Reading a nanobody's interface with RutC

A phenylalanine is the lone aromatic residue in a largely polar site on aminoacrylate peracid reductase RutC, the target of this nanobody. It lies in a short helix, with loops and a strand nearby.

Target sequence: MLDIKRIETNQRMSRVVQCNGFTFLGGQTATDRTQDIKGQTAQVLAKIDNFLAQAGLDKTRILTAQVWLSDIQADFAGMNEVWDAWAPEGHAPARATVESRLAAPDLLVEITVVAAG

Starting nanobody: QVQLQESGGGLVQPGGSLRLSCAASGLLSEHVIMSWYRQAPGKERELVATTRSKTGALQYADSVKGRFTISRDNAKNTVSLQMNSLKPEDTAVYYCNLKNSINFKLYEYWGQGTQVTVSS

Modelled complex:
Amino acid sequence: MLDIKRIETNQRMSRVVQCNGFTFLGGQTATDRTQDIKGQTAQVLAKIDNFLAQAGLDKTRILTAQVWLSDIQADFAGMNEVWDAWAPEGHAPARATVESRLAAPDLLVEITVVAAG
Amino acid sequence: QVQLQESGGGLVQPGGSLRLSCAASGLLSEHVIMSWYRQAPGKERELVATTRSKTGALQYADSVKGRFTISRDNAKNTVSLQMNSLKPEDTAVYYCNLKNSINFKLYEYWGQGTQVTVSS
Repeated sequence: MLDIKRIETNQRMSRVVQCNGFTFLGGQTATDRTQDIKGQTAQVLAKIDNFLAQAGLDKTRILTAQVWLSDIQADFAGMNEVWDAWAPEGHAPARATVESRLAAPDLLVEITVVAAG
Repeated sequence: QVQLQESGGGLVQPGGSLRLSCAASGLLSEHVIMSWYRQAPGKERELVATTRSKTGALQYADSVKGRFTISRDNAKNTVSLQMNSLKPEDTAVYYCNLKNSINFKLYEYWGQGTQVTVSS
């Protein structure tokens, strides 16, 4: 039976789930939604760094990343500017970026990752 | 080719109000981001407020939340900034900014700026 470890669990979700050498992060969104795409992306990436650290990992262990933008035409370039400065040299994840309506109209970006470890 | 025309700046006492306006001419996509920036002497230009045509989302700098309101009149391609409870630290040149996204490229346009002075 595979062991499952969960971090920051409530009735609706766990923020981090670890099993069988994989770490799954829930979707991260900005806390201060009044910032533009670069500010929201920076907040999201900082949360990812923090949750990975809680799991004993860092961003070099990320395998996949899924990025959702509420308006990809307007925000792809700005999101990528912040992402490219953050992404680990030589360890960029398998990334997909798509458009989707997010849970609130002032959310511009949401990112989930899966990491090794 | 997009051109921006700002208006509404001036001199006001602390606690007063001003309304800035920016009219955009030219062909705009559905994915326009219209913003107000400001630049005080000796400081870098900073974002004040943004409105997004596609989603209707609004963003404000922390220093102006609750005091400034950005709004857009799509029929006239005009964005306005209602500035209430003005403080001396709001003194700056205010610039209208427009980002027009065509084929995933952002084309950025700036107005000439309008001076707002808040003095006791």

All structures and outcomes here come from computation, and none has been checked at the bench. Numbering runs sequentially along each chain, without an antibody scheme. Every mutation is in the nanobody, and each mutant is compared with the parent, the best design so far.

What does I33H do in CDR1, where isoleucine rests against A74 of the target's helix?

Result: Predicted affinity falls, and the parent stays. The mutant has no reliable modelled pose, so contacts cannot explain the drop.

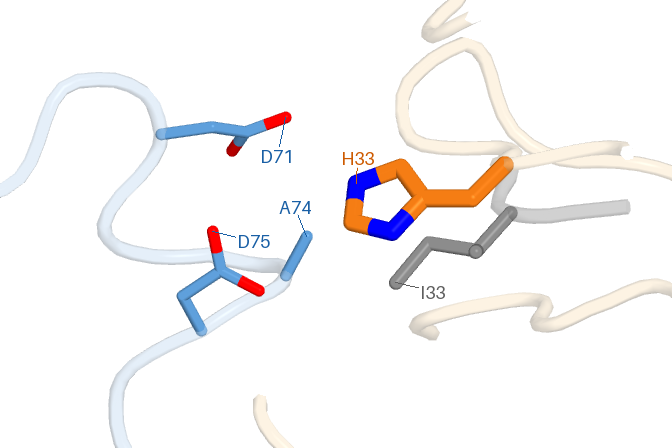
I33H near target D71, A74 and D75, with the old side chain gray, the new one orange and target residues blue. Here and below, any dashes link polar atoms that lie close in one sampled model; the text goes by what most predictions agree on, which may be fewer bonds.

In CDR3, S101 hydrogen-bonds to the backbone of target Q73. How does S101H fare?

Result: It is expected to enhance affinity and becomes the parent. Histidine lies against target Q73 and A74 and bonds to the A74 backbone, while the nanobody's N103 and F104 gain backbone hydrogen bonds to Q73. The ring may seat CDR3 better on the helix.

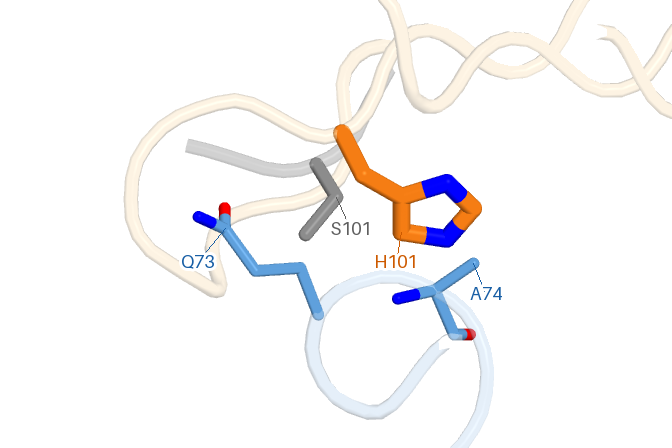
S101H beside target Q73 and A74.

H31 in CDR1 bonds to target D71 and touches Q73, I33 now only grazes A74, and H101 covers Q73 and A74. What follows from H31Y, I33H and H101Y together?

Result: Predicted affinity rises, and all three carry forward. Y31 touches target Q73 and hydrogen-bonds to E99 on the strand, H33 bonds to D71, and Y101 stays against Q73 and A74. The nanobody's R52 adds a salt bridge to D71, though framework-side contacts with target T34 disappear. A richer polar network may explain the gain, but no single mutation can claim it. I33H, unfavorable alone earlier, seems to depend on context.

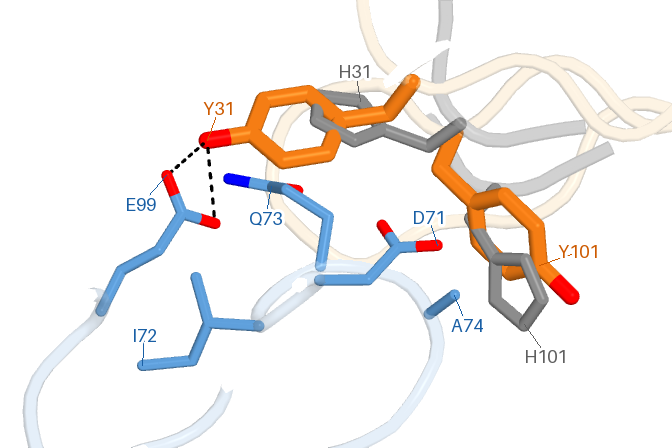
H31Y and H101Y with target D71, I72, Q73, A74 and E99.

K54 in CDR2 touches target D71 and forms a salt bridge with E99, while Y101 covers Q73 and A74. What about K54T with Y101W?

Result: This is expected to be a weaker binder, so the parent remains. T54 hydrogen-bonds to target D71, and W101 keeps the helix contacts and bonds to the Q73 backbone. Losing the salt bridge may be the cost, though tryptophan's bulk could contribute.

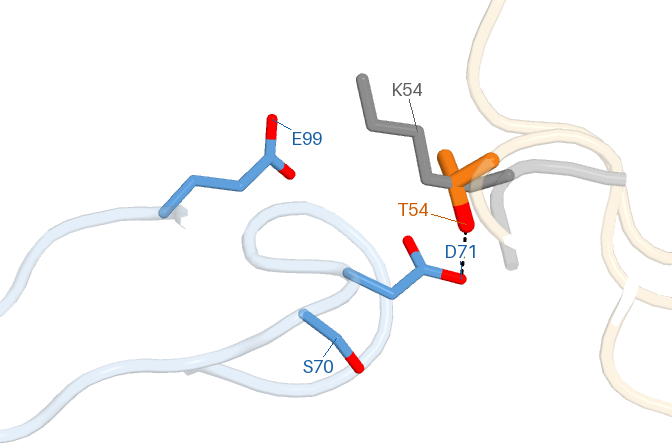
K54T near target S70, D71 and E99.

F104 in CDR3 nestles against target I72, Q73 and F76. What happens with F104T?

Result: Predicted affinity falls sharply. Threonine keeps the backbone hydrogen bond and contact with target Q73 but misses I72 and F76. It is probably too small to cover this hydrophobic patch.

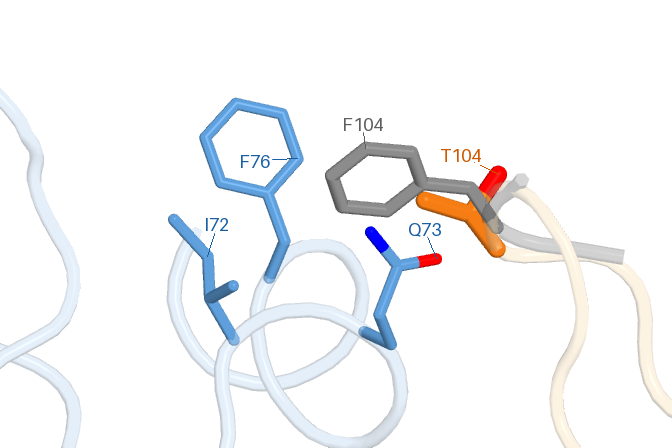
F104T facing target I72, Q73 and F76.

K54 still pairs with target E99, and A57 in CDR2 just brushes the loop residues P105 and D106. How do K54R and A57L compare?

Result: The pair is expected to enhance affinity, giving a new parent. R54 keeps the salt bridge and also lies against target E99, L57 settles onto P105 and D106, and the nanobody's Y31 now reaches I72. Both larger side chains plausibly fill gaps, though their shares cannot be separated.

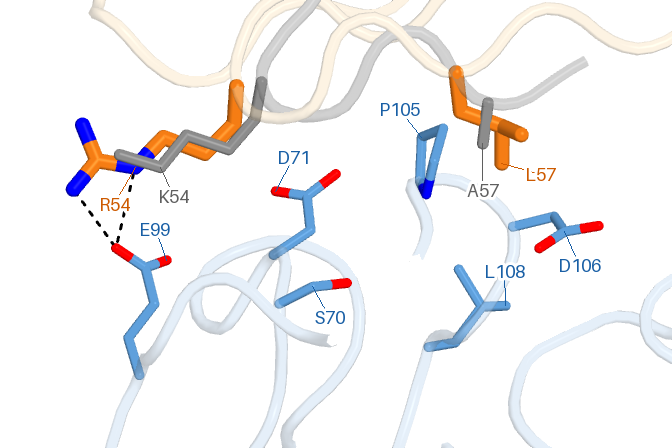
K54R and A57L with target D71, E99, P105 and D106.

Y31 touches target D71, I72 and Q73 and bonds to E99, R54 pairs with E99, and Y101 covers Q73 and A74. What do Y31F, R54K and Y101S do?

Result: A much weaker binder is expected. K54 retains the salt bridge and S101 bonds to target Q73, but F31 holds no lasting contact. The nanobody's H33, T55 and L57 also lose contacts. Removing the hydroxyl at 31 and the ring at 101 may loosen the whole fit.

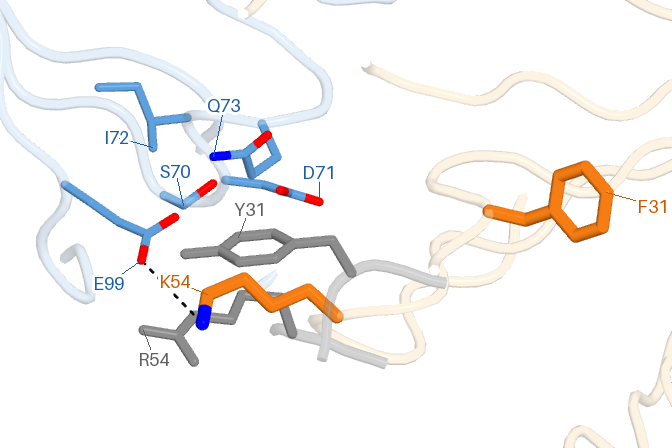
R54K and Y31F near target D71, I72, Q73 and E99.

H33 hydrogen-bonds to target D71. What is the effect of H33Y?

Result: Predicted affinity drops steeply. Tyrosine rests on target A74 without the D71 bond, and the nanobody's Y31 leaves I72. The longer side chain probably cannot place its donor where histidine does.

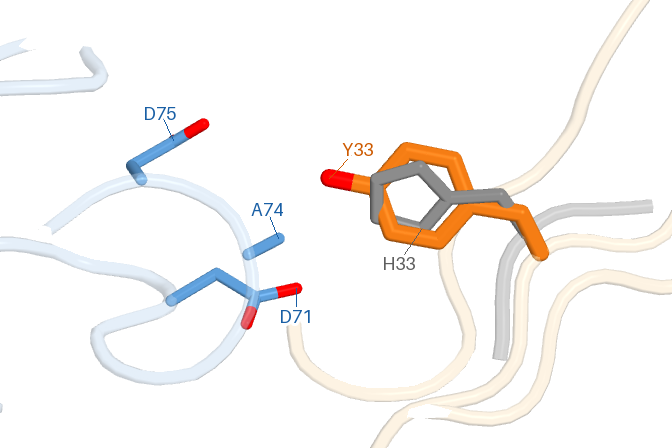
H33Y near target D71, A74 and D75.

In CDR2, R52 forms salt bridges with target D71 and D75, and R54 with E99. How does R52H with R54Y perform?

Result: It is expected to reduce affinity greatly. No dependable pose emerges, but removing positive charges that face an acidic surface is a likely cause.

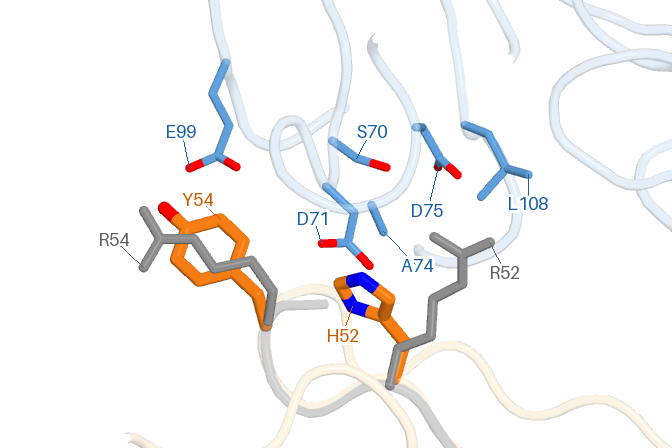
R54Y and R52H, overlaid on the parent's pose, near target D71, D75 and E99.

Y101 lies across target Q73 and A74. What does Y101N bring?

Result: Predicted affinity falls a long way, and the model cannot place the mutant with confidence. Asparagine may offer too little surface to replace the ring.

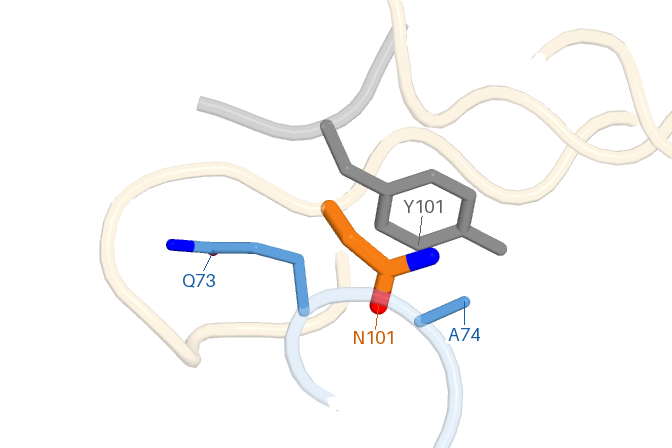
Y101N beside target Q73 and A74.

Y31 bonds to target E99, L57 rests on P105 and D106, and Y101 covers Q73 and A74. What comes of Y31K, L57Y and Y101D?

Result: This mutant is expected to bind far more weakly. Its pose is uncertain, leaving the cause open, though an added carboxylate may sit poorly near an already acidic site.

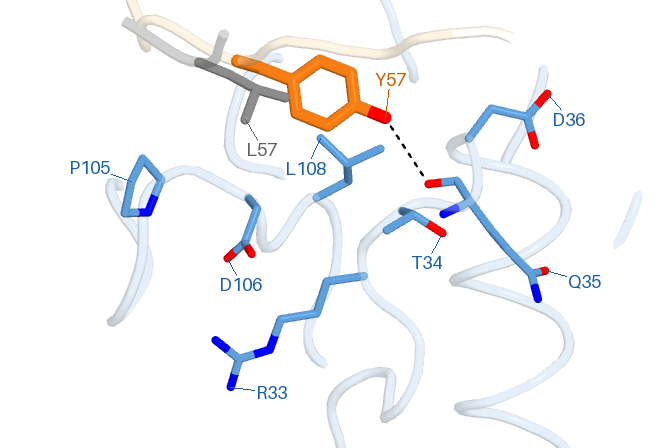
L57Y near target T34, P105, D106 and L108.

T55 in CDR2 touches the target's loop residue S70. What about T55N?

Result: Predicted affinity is essentially unchanged, and the parent keeps T55. Asparagine preserves the contact and adds a hydrogen bond to target S70, which perhaps only replaces a bond to water.

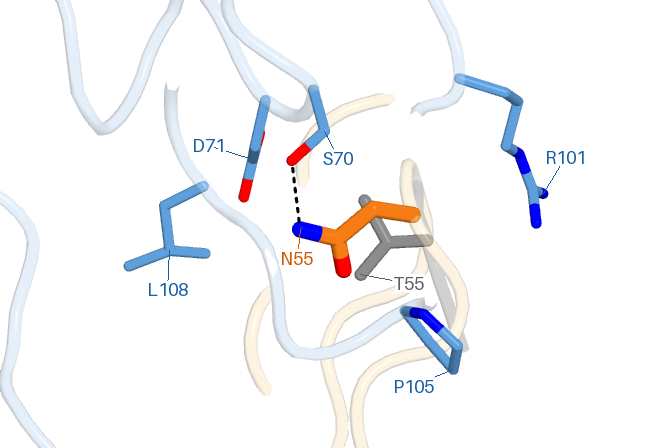
T55N near target S70 and D71.

With T55 against target S70 and Y101 against Q73 and A74, how does T55N combined with Y101S fare?

Result: A large fall in affinity is predicted, with no trustworthy pose. Since T55N alone is about neutral, losing the tyrosine is the likely cause.

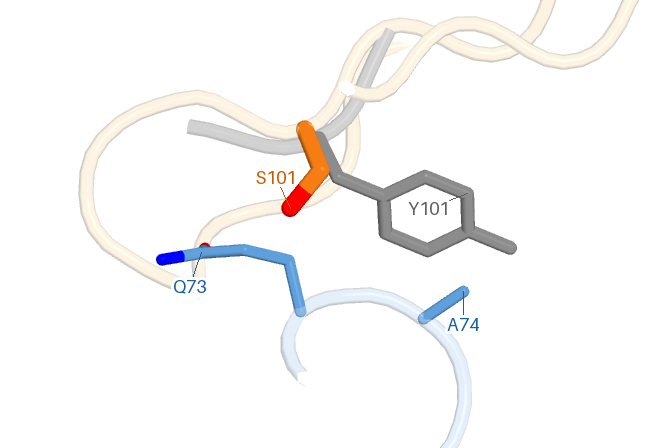
Y101S, overlaid on the parent's pose, beside target Q73 and A74.

R54 touches target D71 and pairs with E99, and Y101 covers Q73 and A74. What do R54Y and Y101F yield?

Result: They are expected to reduce affinity markedly. F101 keeps the helix contacts, while Y54 leaves target D71 and trades the E99 salt bridge for a hydrogen bond. The nanobody's Y31 also loses I72. The missing charge is a plausible culprit, but the hydroxyl at 101 may matter too.

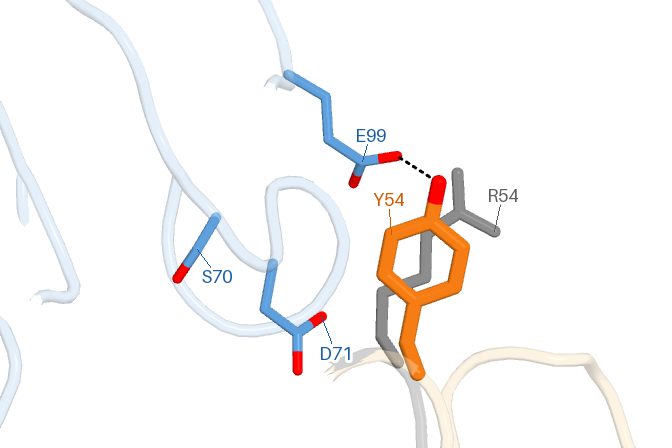
R54Y near target S70, D71 and E99.

What happens when Y101, against target Q73 and A74, undergoes Y101A?

Result: Predicted affinity plunges. Alanine still touches the same residues, but the nanobody's Y31 slips off target I72 and R54 fits less closely against E99. The ring probably helps steady the neighboring loops as well as covering the helix.

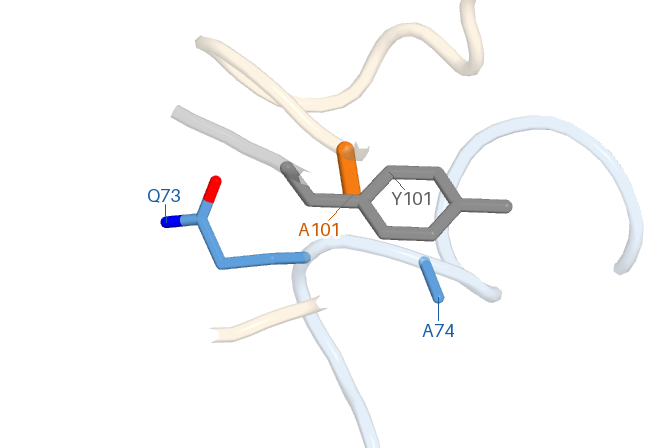
Y101A beside target Q73 and A74.

Y31 spans target D71, I72, Q73 and E99, L57 rests on P105 and D106, and I102 in CDR3 skims Q73. How do Y31W, L57G and I102P compare?

Result: A far weaker binder is expected. W31 keeps the bond to target E99 but misses I72, G57 hardly reaches P105, and P102 still only skims Q73. Lost packing may be responsible, or glycine and proline may alter the loops' shapes.

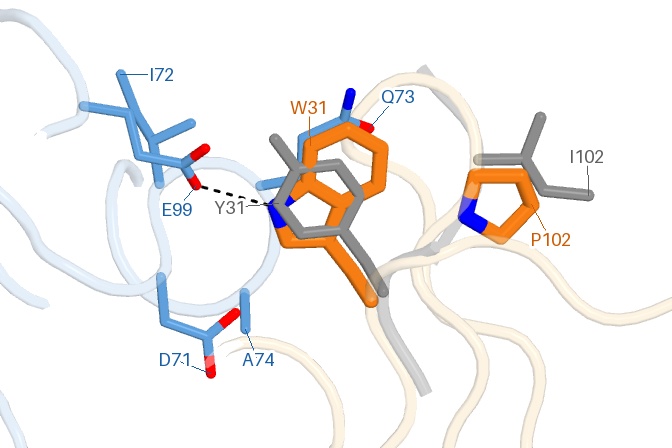
Y31W and I102P with target D71, I72, Q73, A74 and E99.

Y31 bonds to target E99, and R52 pairs with D71 and D75. What do Y31L and R52H do?

Result: Predicted affinity falls heavily, and no convincing pose is found. Leucine has no side-chain donor and histidine is mostly uncharged, so both polar anchors are probably weakened.

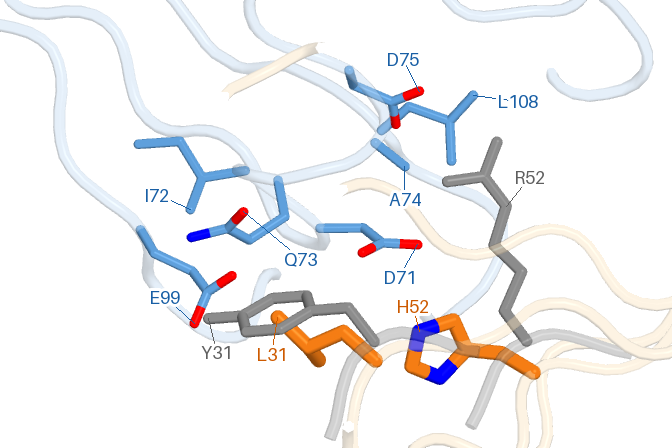
Y31L and R52H, overlaid on the parent's pose, near target D71, D75 and E99.

The best design carries H31Y, I33H, K54R, A57L and S101Y. Its modelled interface is confident, and it is expected to be a much stronger binder than the start.

Final nanobody: QVQLQESGGGLVQPGGSLRLSCAASGLLSEYVHMSWYRQAPGKERELVATTRSRTGLLQYADSVKGRFTISRDNAKNTVSLQMNSLKPEDTAVYYCNLKNYINFKLYEYWGQGTQVTVSS

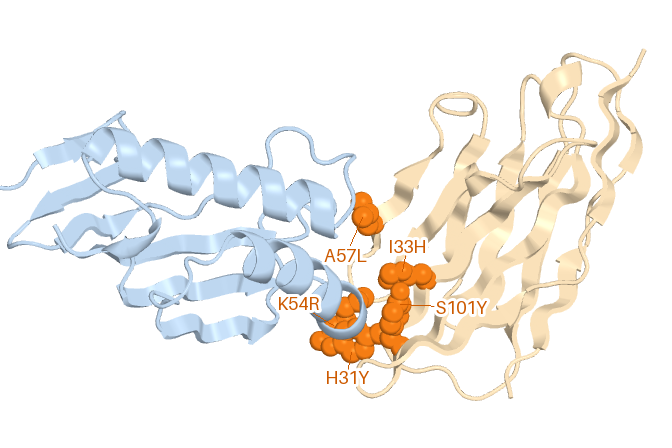
The final complex, with the target pale blue, the nanobody pale orange and side chains that differ from the start as orange spheres.

The predictions favor meeting the target's acidic D71, D75 and E99 with positive charges and hydrogen-bond donors: arginines at nanobody positions 52 and 54, tyrosine at 31 and, in this setting, histidine at 33. Along the helix they favor rings, with Y101 over target Q73 and A74, and F104 over I72 and F76. Leucine at 57 suits target P105 and D106, and position 55 accepts threonine or asparagine. Single mutations give the clearest evidence, arguing against small side chains at 101 or 104 and against tyrosine at 33. Combined mutations suggest also keeping the CDR2 charges and Y31, since new hydrogen bonds do not make up the predicted loss when salt bridges or packing are given up.